Designing a nanobody against a BlaI/MecI/CopY family regulator

A phenylalanine projects from one of the target's helices, with a leucine one turn before it and an arginine one turn after. The target is a BlaI/MecI/CopY family transcriptional regulator from the PVC group, possibly a single domain of it, and the binder is a nanobody of 123 residues.

Target sequence: MARKRLDELGHLQQDVMEVIWREGEATVQQVRDALAGRNPAYTTVLSVLQKLEKAGWVTHRQSGRSYIYSALRSREQEGSNALRTFMDRVFRGDPALLLQHLIDDERLSDGDLAALRAMIETRRKERDTDGA

Starting nanobody: QVQLVESGGGLVQAGGSLRLSCAASESTISDYIMGWFRQAPGPEREFVATISRSGGYTYYRNSVKGRFTISRDNAKNTVYLQMNNMKPEDTAVYYCAAIRFRAGTLFLFDMYWGQGTQVTVSS

Predicted starting complex, target first:
């Protein structure tokens, strides 16, 4: 079975990964504090981090009595992989069709649009590459 | 999170019509790109149609263009798939999907699926 993509993780798992990526590293309690709006139990966050570690998304080191978790996978790479898979599945890999569906979404930032533009450029370079 | 329930499936003769509905609960669909996918016997769900948040943009699989129409009614929290001139190849379990990109990033998105509704087209 292929290793899970970011979009295949559970929603709390995705939230936990976003916290780790934003903070660089975190203890269970620090992750829990960052997710206060969801109000997860400590043991729930611990269980998610343990599952993520077993699946190769995070690792830990011990610092005193606490485990400090850090990411093993790049946010940019995993997000790009998940978005590419979605585009292939829904828009035949055409980022222009995705852009059309997003053009009226006022929640997108200039950074979001730059990321989409970069994906378009990457696909153009891949087609231009002469692989022999 | 958003829960999706499809309805309107059933048995139809080739050339006939069916209308699928996808009712959402626990969240409004106004923030979601909505779509229909289908799975015949085989390994993967295939794309059928998508519709933007506002309904201003739609996209269809080539084999259903001109026969199927996706629409949404955000006030009723419902997405529809009108299927006309149906063919035996349209036989599948049809799934509603809701897709939302998280604020501030294209790298994280939620994709929610309904339970599916069986559509069978007899010759």

Residues are numbered sequentially along each chain, not by an antibody scheme. Both the structures and the effects on binding are computed, and none has been tested experimentally. Each trial modifies the reference, meaning the best design so far, and is compared with it.

The first trial changes methionine 111 to aspartate in the binder's CDR3. The starting design cannot be placed reliably on the target, so the methionine's contacts are unknown. The variant is predicted to bind far better and becomes the reference. Asp111 rests against target Phe86 and forms a salt bridge with Arg89, a pairing that probably helps fix the loop's position.

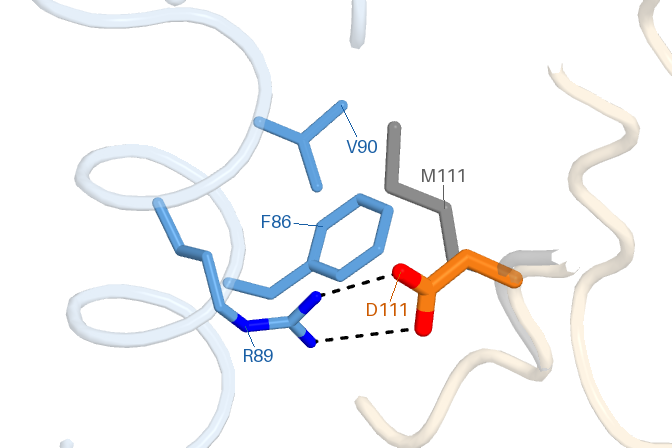
Methionine 111 to aspartate near target Phe86 and Arg89, with the old binder overlaid on the new pose, the old side chain gray, the new one orange and target residues blue. Only one of the repeated predictions is pictured each time, with dashes for its possible hydrogen bonds; some don't hold up in repeat predictions, and the text doesn't count them.

Next, CDR3 receives isoleucine 99 to valine and leucine 108 to isoleucine. Ile99 touches target Phe86 and Phe91, while the binder's Leu108 touches target Leu6, Asp7 and Gln14. The modelled interface deteriorates, and neither substitution is kept. Val99 no longer reaches Phe91, and Ile108 loses Asp7. Length and branching seem to matter even among similar hydrophobic side chains.

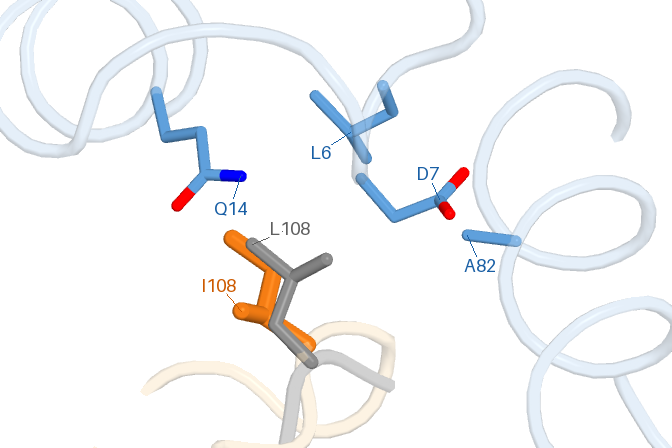
Leucine 108 to isoleucine beside target Leu6, Asp7 and Gln14.

The third trial changes glycine 104 to glutamine and threonine 105 to tyrosine, two CDR3 residues that only graze target Glu18. The pair is expected to enhance affinity and is carried forward. Gln104 contacts target Leu108 and hydrogen bonds to Asp112 and the Arg107 backbone. Tyr105 lies against target Glu18, Arg22 and Arg75, bonding to the last through both backbone and side chain. Binder Arg102 also gains a salt bridge to target Asp15, though it nears the like-charged Arg38. The larger residues probably engage surface that was out of reach.

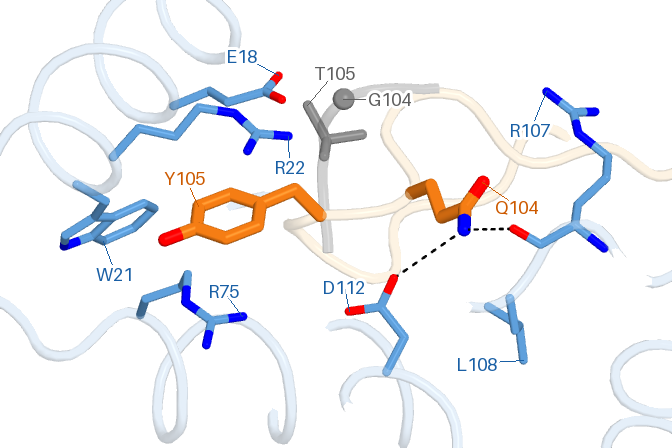
Glycine 104 to glutamine and threonine 105 to tyrosine among target Glu18, Arg75, Arg107 and Asp112.

In CDR2, the fourth trial changes arginine 53 to tyrosine and tyrosine 59 to glutamine. Arg53 forms a salt bridge with target Asp105 but sits against the positive Arg107. Tyr59 contacts target Leu97, Gln100 and His101 and hydrogen bonds to Asp104. Predicted binding is about the same, so the reference stays. Tyr53 still touches Asp105, and Gln59 keeps only Leu97. Relief of charge repulsion, and a new contact between binder Tyr57 and target His101, may offset the losses.

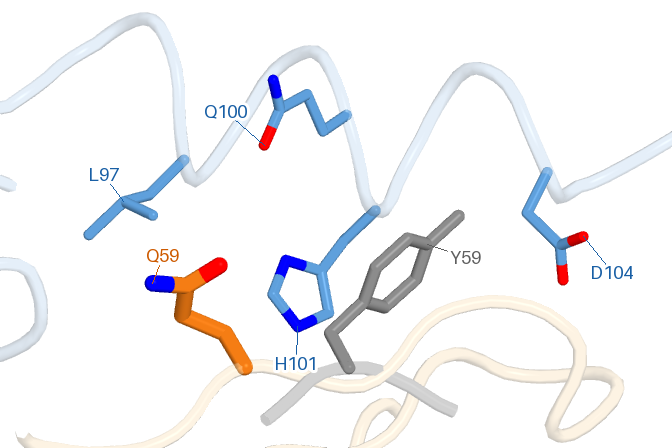
Tyrosine 59 to glutamine near target Leu97, Gln100, His101 and Asp104.

The fifth trial changes phenylalanine 109 to tyrosine in CDR3, where the ring sits among target Leu83, Phe86, Leu98 and Leu102. This design is predicted to bind far worse and is dropped. It has no reliable placement to inspect, but a hydroxyl is plausibly costly to bury in such a nonpolar pocket.

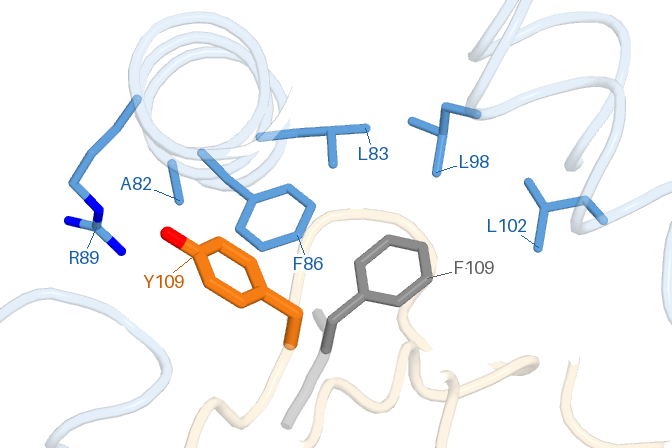
Phenylalanine 109 to tyrosine with target Leu83, Phe86, Leu98 and Leu102.

The sixth trial combines threonine 50 to histidine in CDR2 with tyrosine 105 to phenylalanine. Thr50 hydrogen bonds to target His101, and Tyr105 spans target Glu18, Arg22 and Arg75. Together they are expected to reduce affinity and are set aside. His50 touches target Phe91 instead of His101, while Phe105 keeps only Glu18. Lost hydrogen bonds at either position could be responsible.

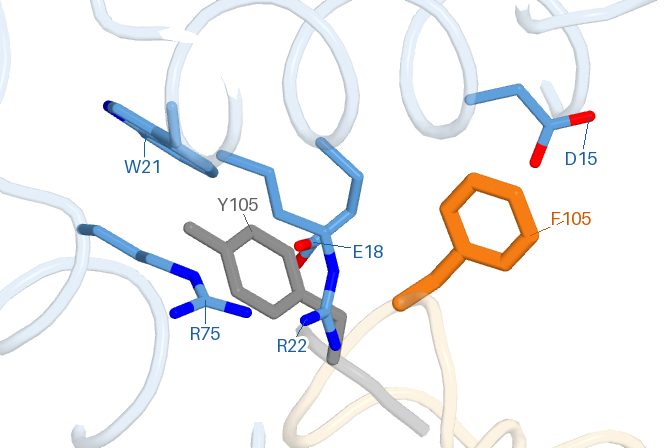
Tyrosine 105 to phenylalanine near target Glu18, Arg22 and Arg75.

The seventh trial changes isoleucine 51 to valine in CDR2 and tyrosine 105 to glutamate. Ile51 just brushes target His101, whereas Tyr105 is bonded to target Arg75. The variant is predicted to bind worse, leaving the reference in place. Val51 is as peripheral as its predecessor, and Glu105 touches only target Glu18. Replacing a broad ring with an acid beside another acid is the likelier cause.

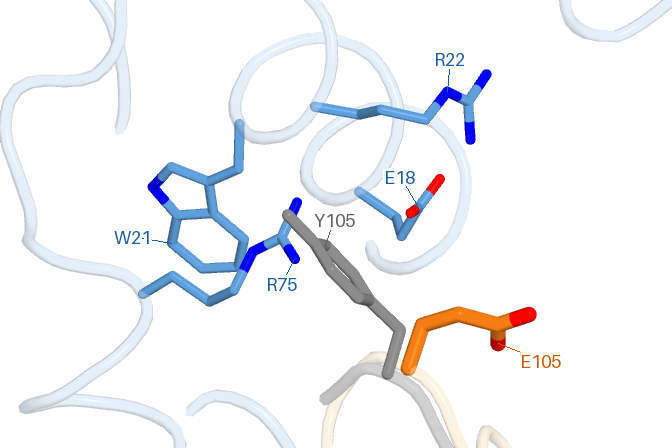
Tyrosine 105 to glutamate with target Glu18, Trp21, Arg22 and Arg75.

The eighth trial changes phenylalanine 107 to lysine and phenylalanine 109 to methionine, both in CDR3. Phe107 lies against target Asp112, Ala115, Leu116 and Met119, and Phe109 occupies the pocket by target Phe86. The modelled interface deteriorates sharply, and the pair is discarded. No dependable pose remains. Lysine's charge on a largely nonpolar patch is a plausible cause, although this trial cannot separate the two substitutions.

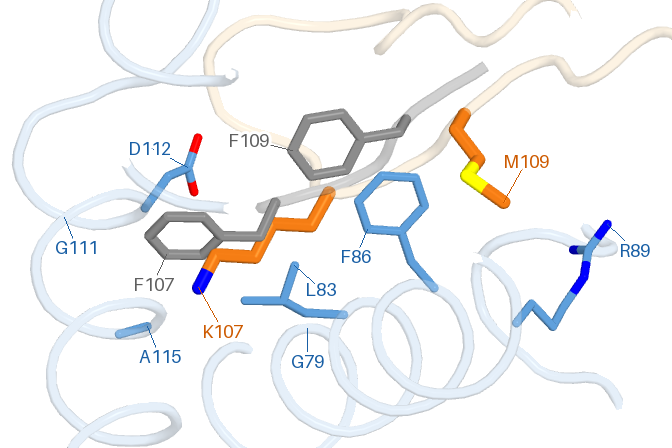
Phenylalanine 107 to lysine and phenylalanine 109 to methionine near target Leu83, Phe86, Asp112 and Ala115.

The ninth trial changes tyrosine 105 to aspartate and phenylalanine 107 to leucine, replacing the rings that face target Arg75 and the helix around Ala115. Affinity is expected to fall, so the reference holds. Asp105 of the binder retains the backbone bond to Arg75 but lies near the target's negative Glu18 and Asp112. Leu107 reaches only target Leu116. Repulsion and thinner packing may both contribute.

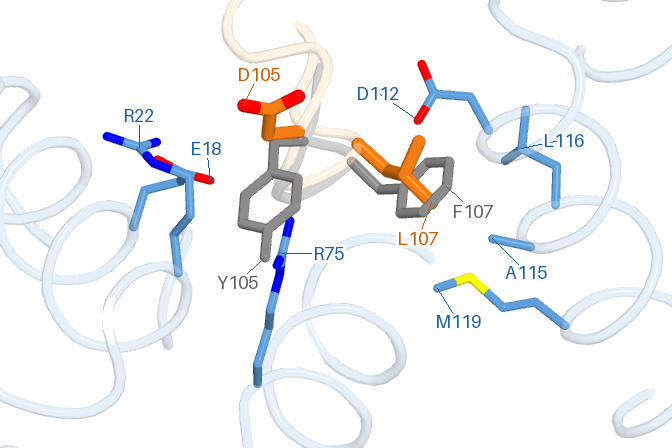
Tyrosine 105 to aspartate and phenylalanine 107 to leucine with target Glu18, Arg75, Asp112 and Leu116.

The tenth trial changes phenylalanine 109 to glutamine, amid target Phe86 and its three neighbouring leucines. The design is predicted to bind far worse and is not kept. It cannot be positioned with confidence. As with tyrosine, the pocket appears to reject a polar group.

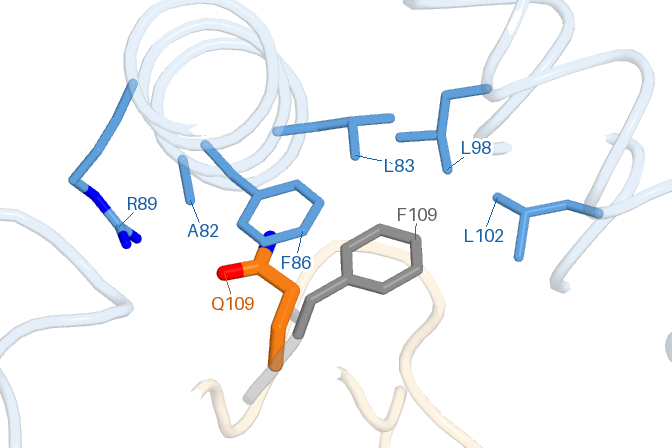
Phenylalanine 109 to glutamine with target Leu83, Phe86, Leu98 and Leu102.

The eleventh trial changes tyrosine 105 to glycine and its CDR3 neighbour leucine 106 to threonine. Both touch target Glu18 and Arg75, with Tyr105 also reaching Arg22 and Leu106 reaching Leu6 and Trp21. The modelled interface deteriorates, and the reference is retained. Gly105 keeps just the backbone bond to Arg75, and Thr106 touches only Glu18. The smaller residues probably leave too much of this surface uncovered.

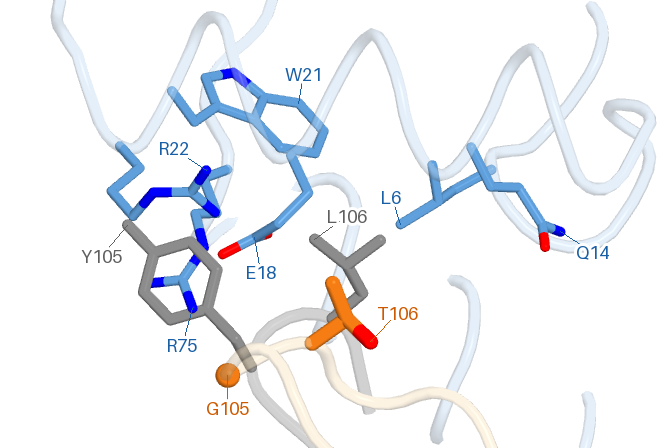
Tyrosine 105 to glycine and leucine 106 to threonine near target Leu6, Glu18, Trp21 and Arg75.

The twelfth trial changes phenylalanine 101 to leucine and phenylalanine 107 to tyrosine. Phe101, also in CDR3, contacts target Leu102 and Leu108, while Phe107 runs along the target helix from Asp112 to Met119. Expected affinity is essentially unchanged, and the pair is not adopted. Leu101 keeps target Leu108, and Tyr107 keeps Met119. The sparser contacts do not explain the even outcome.

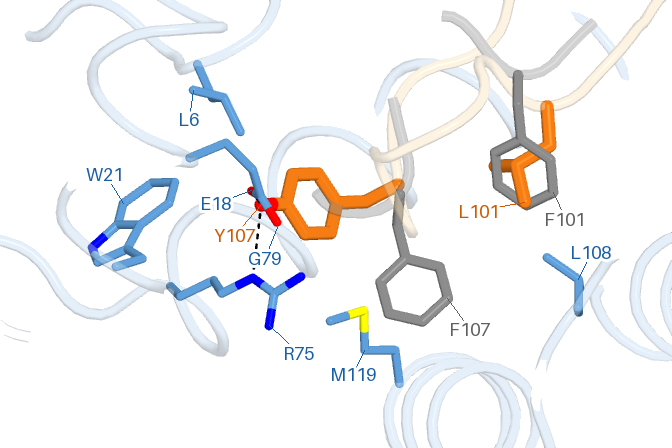
Phenylalanine 101 to leucine and phenylalanine 107 to tyrosine with target Trp21, Arg75, Leu108 and Met119.

The thirteenth trial changes only leucine 106 to aspartate, where the leucine meets target Leu6, Glu18, Trp21 and Arg75. The substitution is expected to reduce affinity and is dropped. In the new pose, Asp106 has left those partners and sits near the like charge of target Asp112, while binder Tyr105 finds target Gln14 and Asp15. Losing a hydrophobic anchor apparently lets the loop shift.

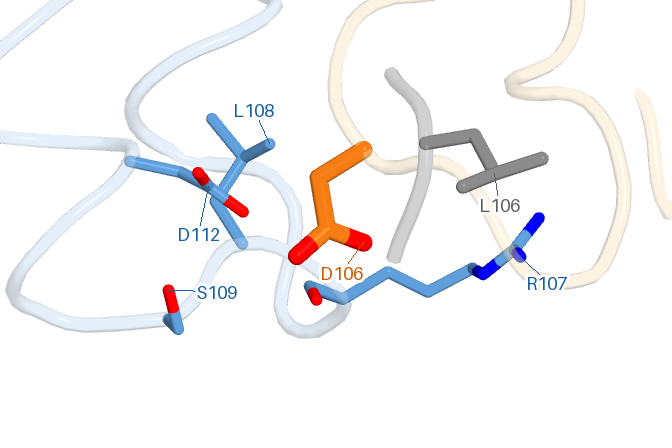
Leucine 106 to aspartate near target Arg107, Leu108 and Asp112, with the old binder overlaid on the new pose.

The fourteenth trial changes phenylalanine 101 to serine and leucine 108 to threonine. The first touches target Leu102 and Leu108, and the second touches target Leu6, Asp7 and Gln14. The variant is predicted to bind worse and is set aside. Ser101 makes a backbone hydrogen bond to target Arg107, and Thr108 bonds to Gln14 while keeping Leu6 and Asp7. These polar gains seem not to repay the lost hydrophobic burial.

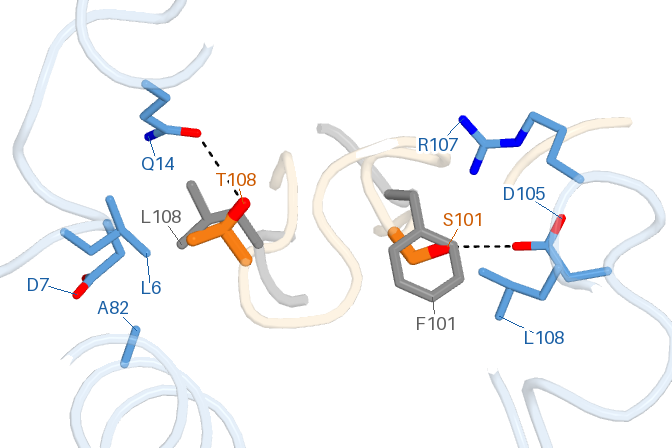
Phenylalanine 101 to serine and leucine 108 to threonine among target Leu6, Gln14, Arg107 and Leu108.

The fifteenth trial changes phenylalanine 107 to tryptophan and phenylalanine 109 to methionine. Phe107 contacts target Asp112, Ala115, Leu116 and Met119, and Phe109 contacts target Leu83, Phe86, Leu98 and Leu102. The modelled interface improves, and both substitutions are kept. Trp107 gives up Leu116 but adds target Gly79, Ser80 and Leu83 and a hydrogen bond to Asp112. Met109 retains Leu83 and Phe86, while binder Arg102 loses its bonds to target His11 and Asp15. The indole's reach across two helices may outweigh these losses, though neither substitution is tested alone. Since methionine is tolerated here, lysine looks the more likely problem in the eighth trial.

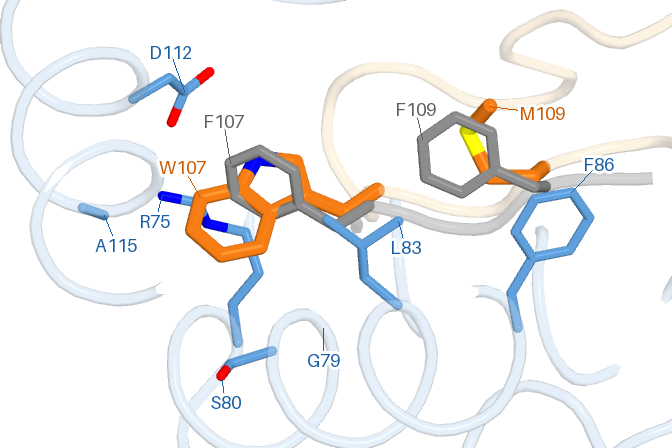
Phenylalanine 107 to tryptophan and phenylalanine 109 to methionine with target Gly79, Ser80, Leu83, Phe86 and Asp112.

This design is the best overall, carrying Gln104, Tyr105, Trp107, Met109 and Asp111. It has a confidently modelled interface and is predicted to bind far better than the start.

Final nanobody: QVQLVESGGGLVQAGGSLRLSCAASESTISDYIMGWFRQAPGPEREFVATISRSGGYTYYRNSVKGRFTISRDNAKNTVYLQMNNMKPEDTAVYYCAAIRFRAQYLWLMDDYWGQGTQVTVSS

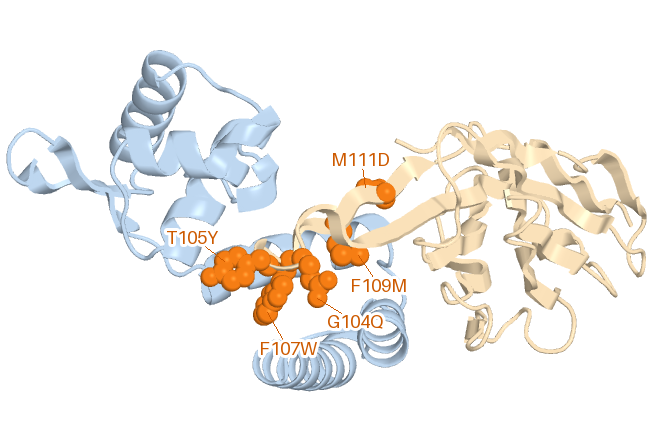
The final complex, with the target pale blue, the binder pale orange and side chains that differ from the start shown as orange spheres.

The predictions favor a largely hydrophobic CDR3 with a few well-placed polar groups. Aspartate at binder position 111, facing target Arg89, has the clearest individual support. Glutamine 104 with tyrosine 105 is favored as a pair, as is tryptophan 107 with methionine 109. Position 107 appears to suit a large aromatic ring, and 109 a nonpolar side chain. The models also favor retaining isoleucine at 99, leucine at 106 and 108, and a hydrophobic residue at 101. Around this loop, binder Thr50, Arg53 and Tyr59 bond to target His101, Asp105 and Asp104 respectively, and framework Phe37, Phe47 and Trp113 cover the patch around target Val90 and Phe91.

The same predictions argue against polar side chains at binder position 109, acids at 105 or 106, and probably lysine at 107. They also discourage trading the loop's bulky hydrophobic residues for small polar ones, even when a new hydrogen bond results.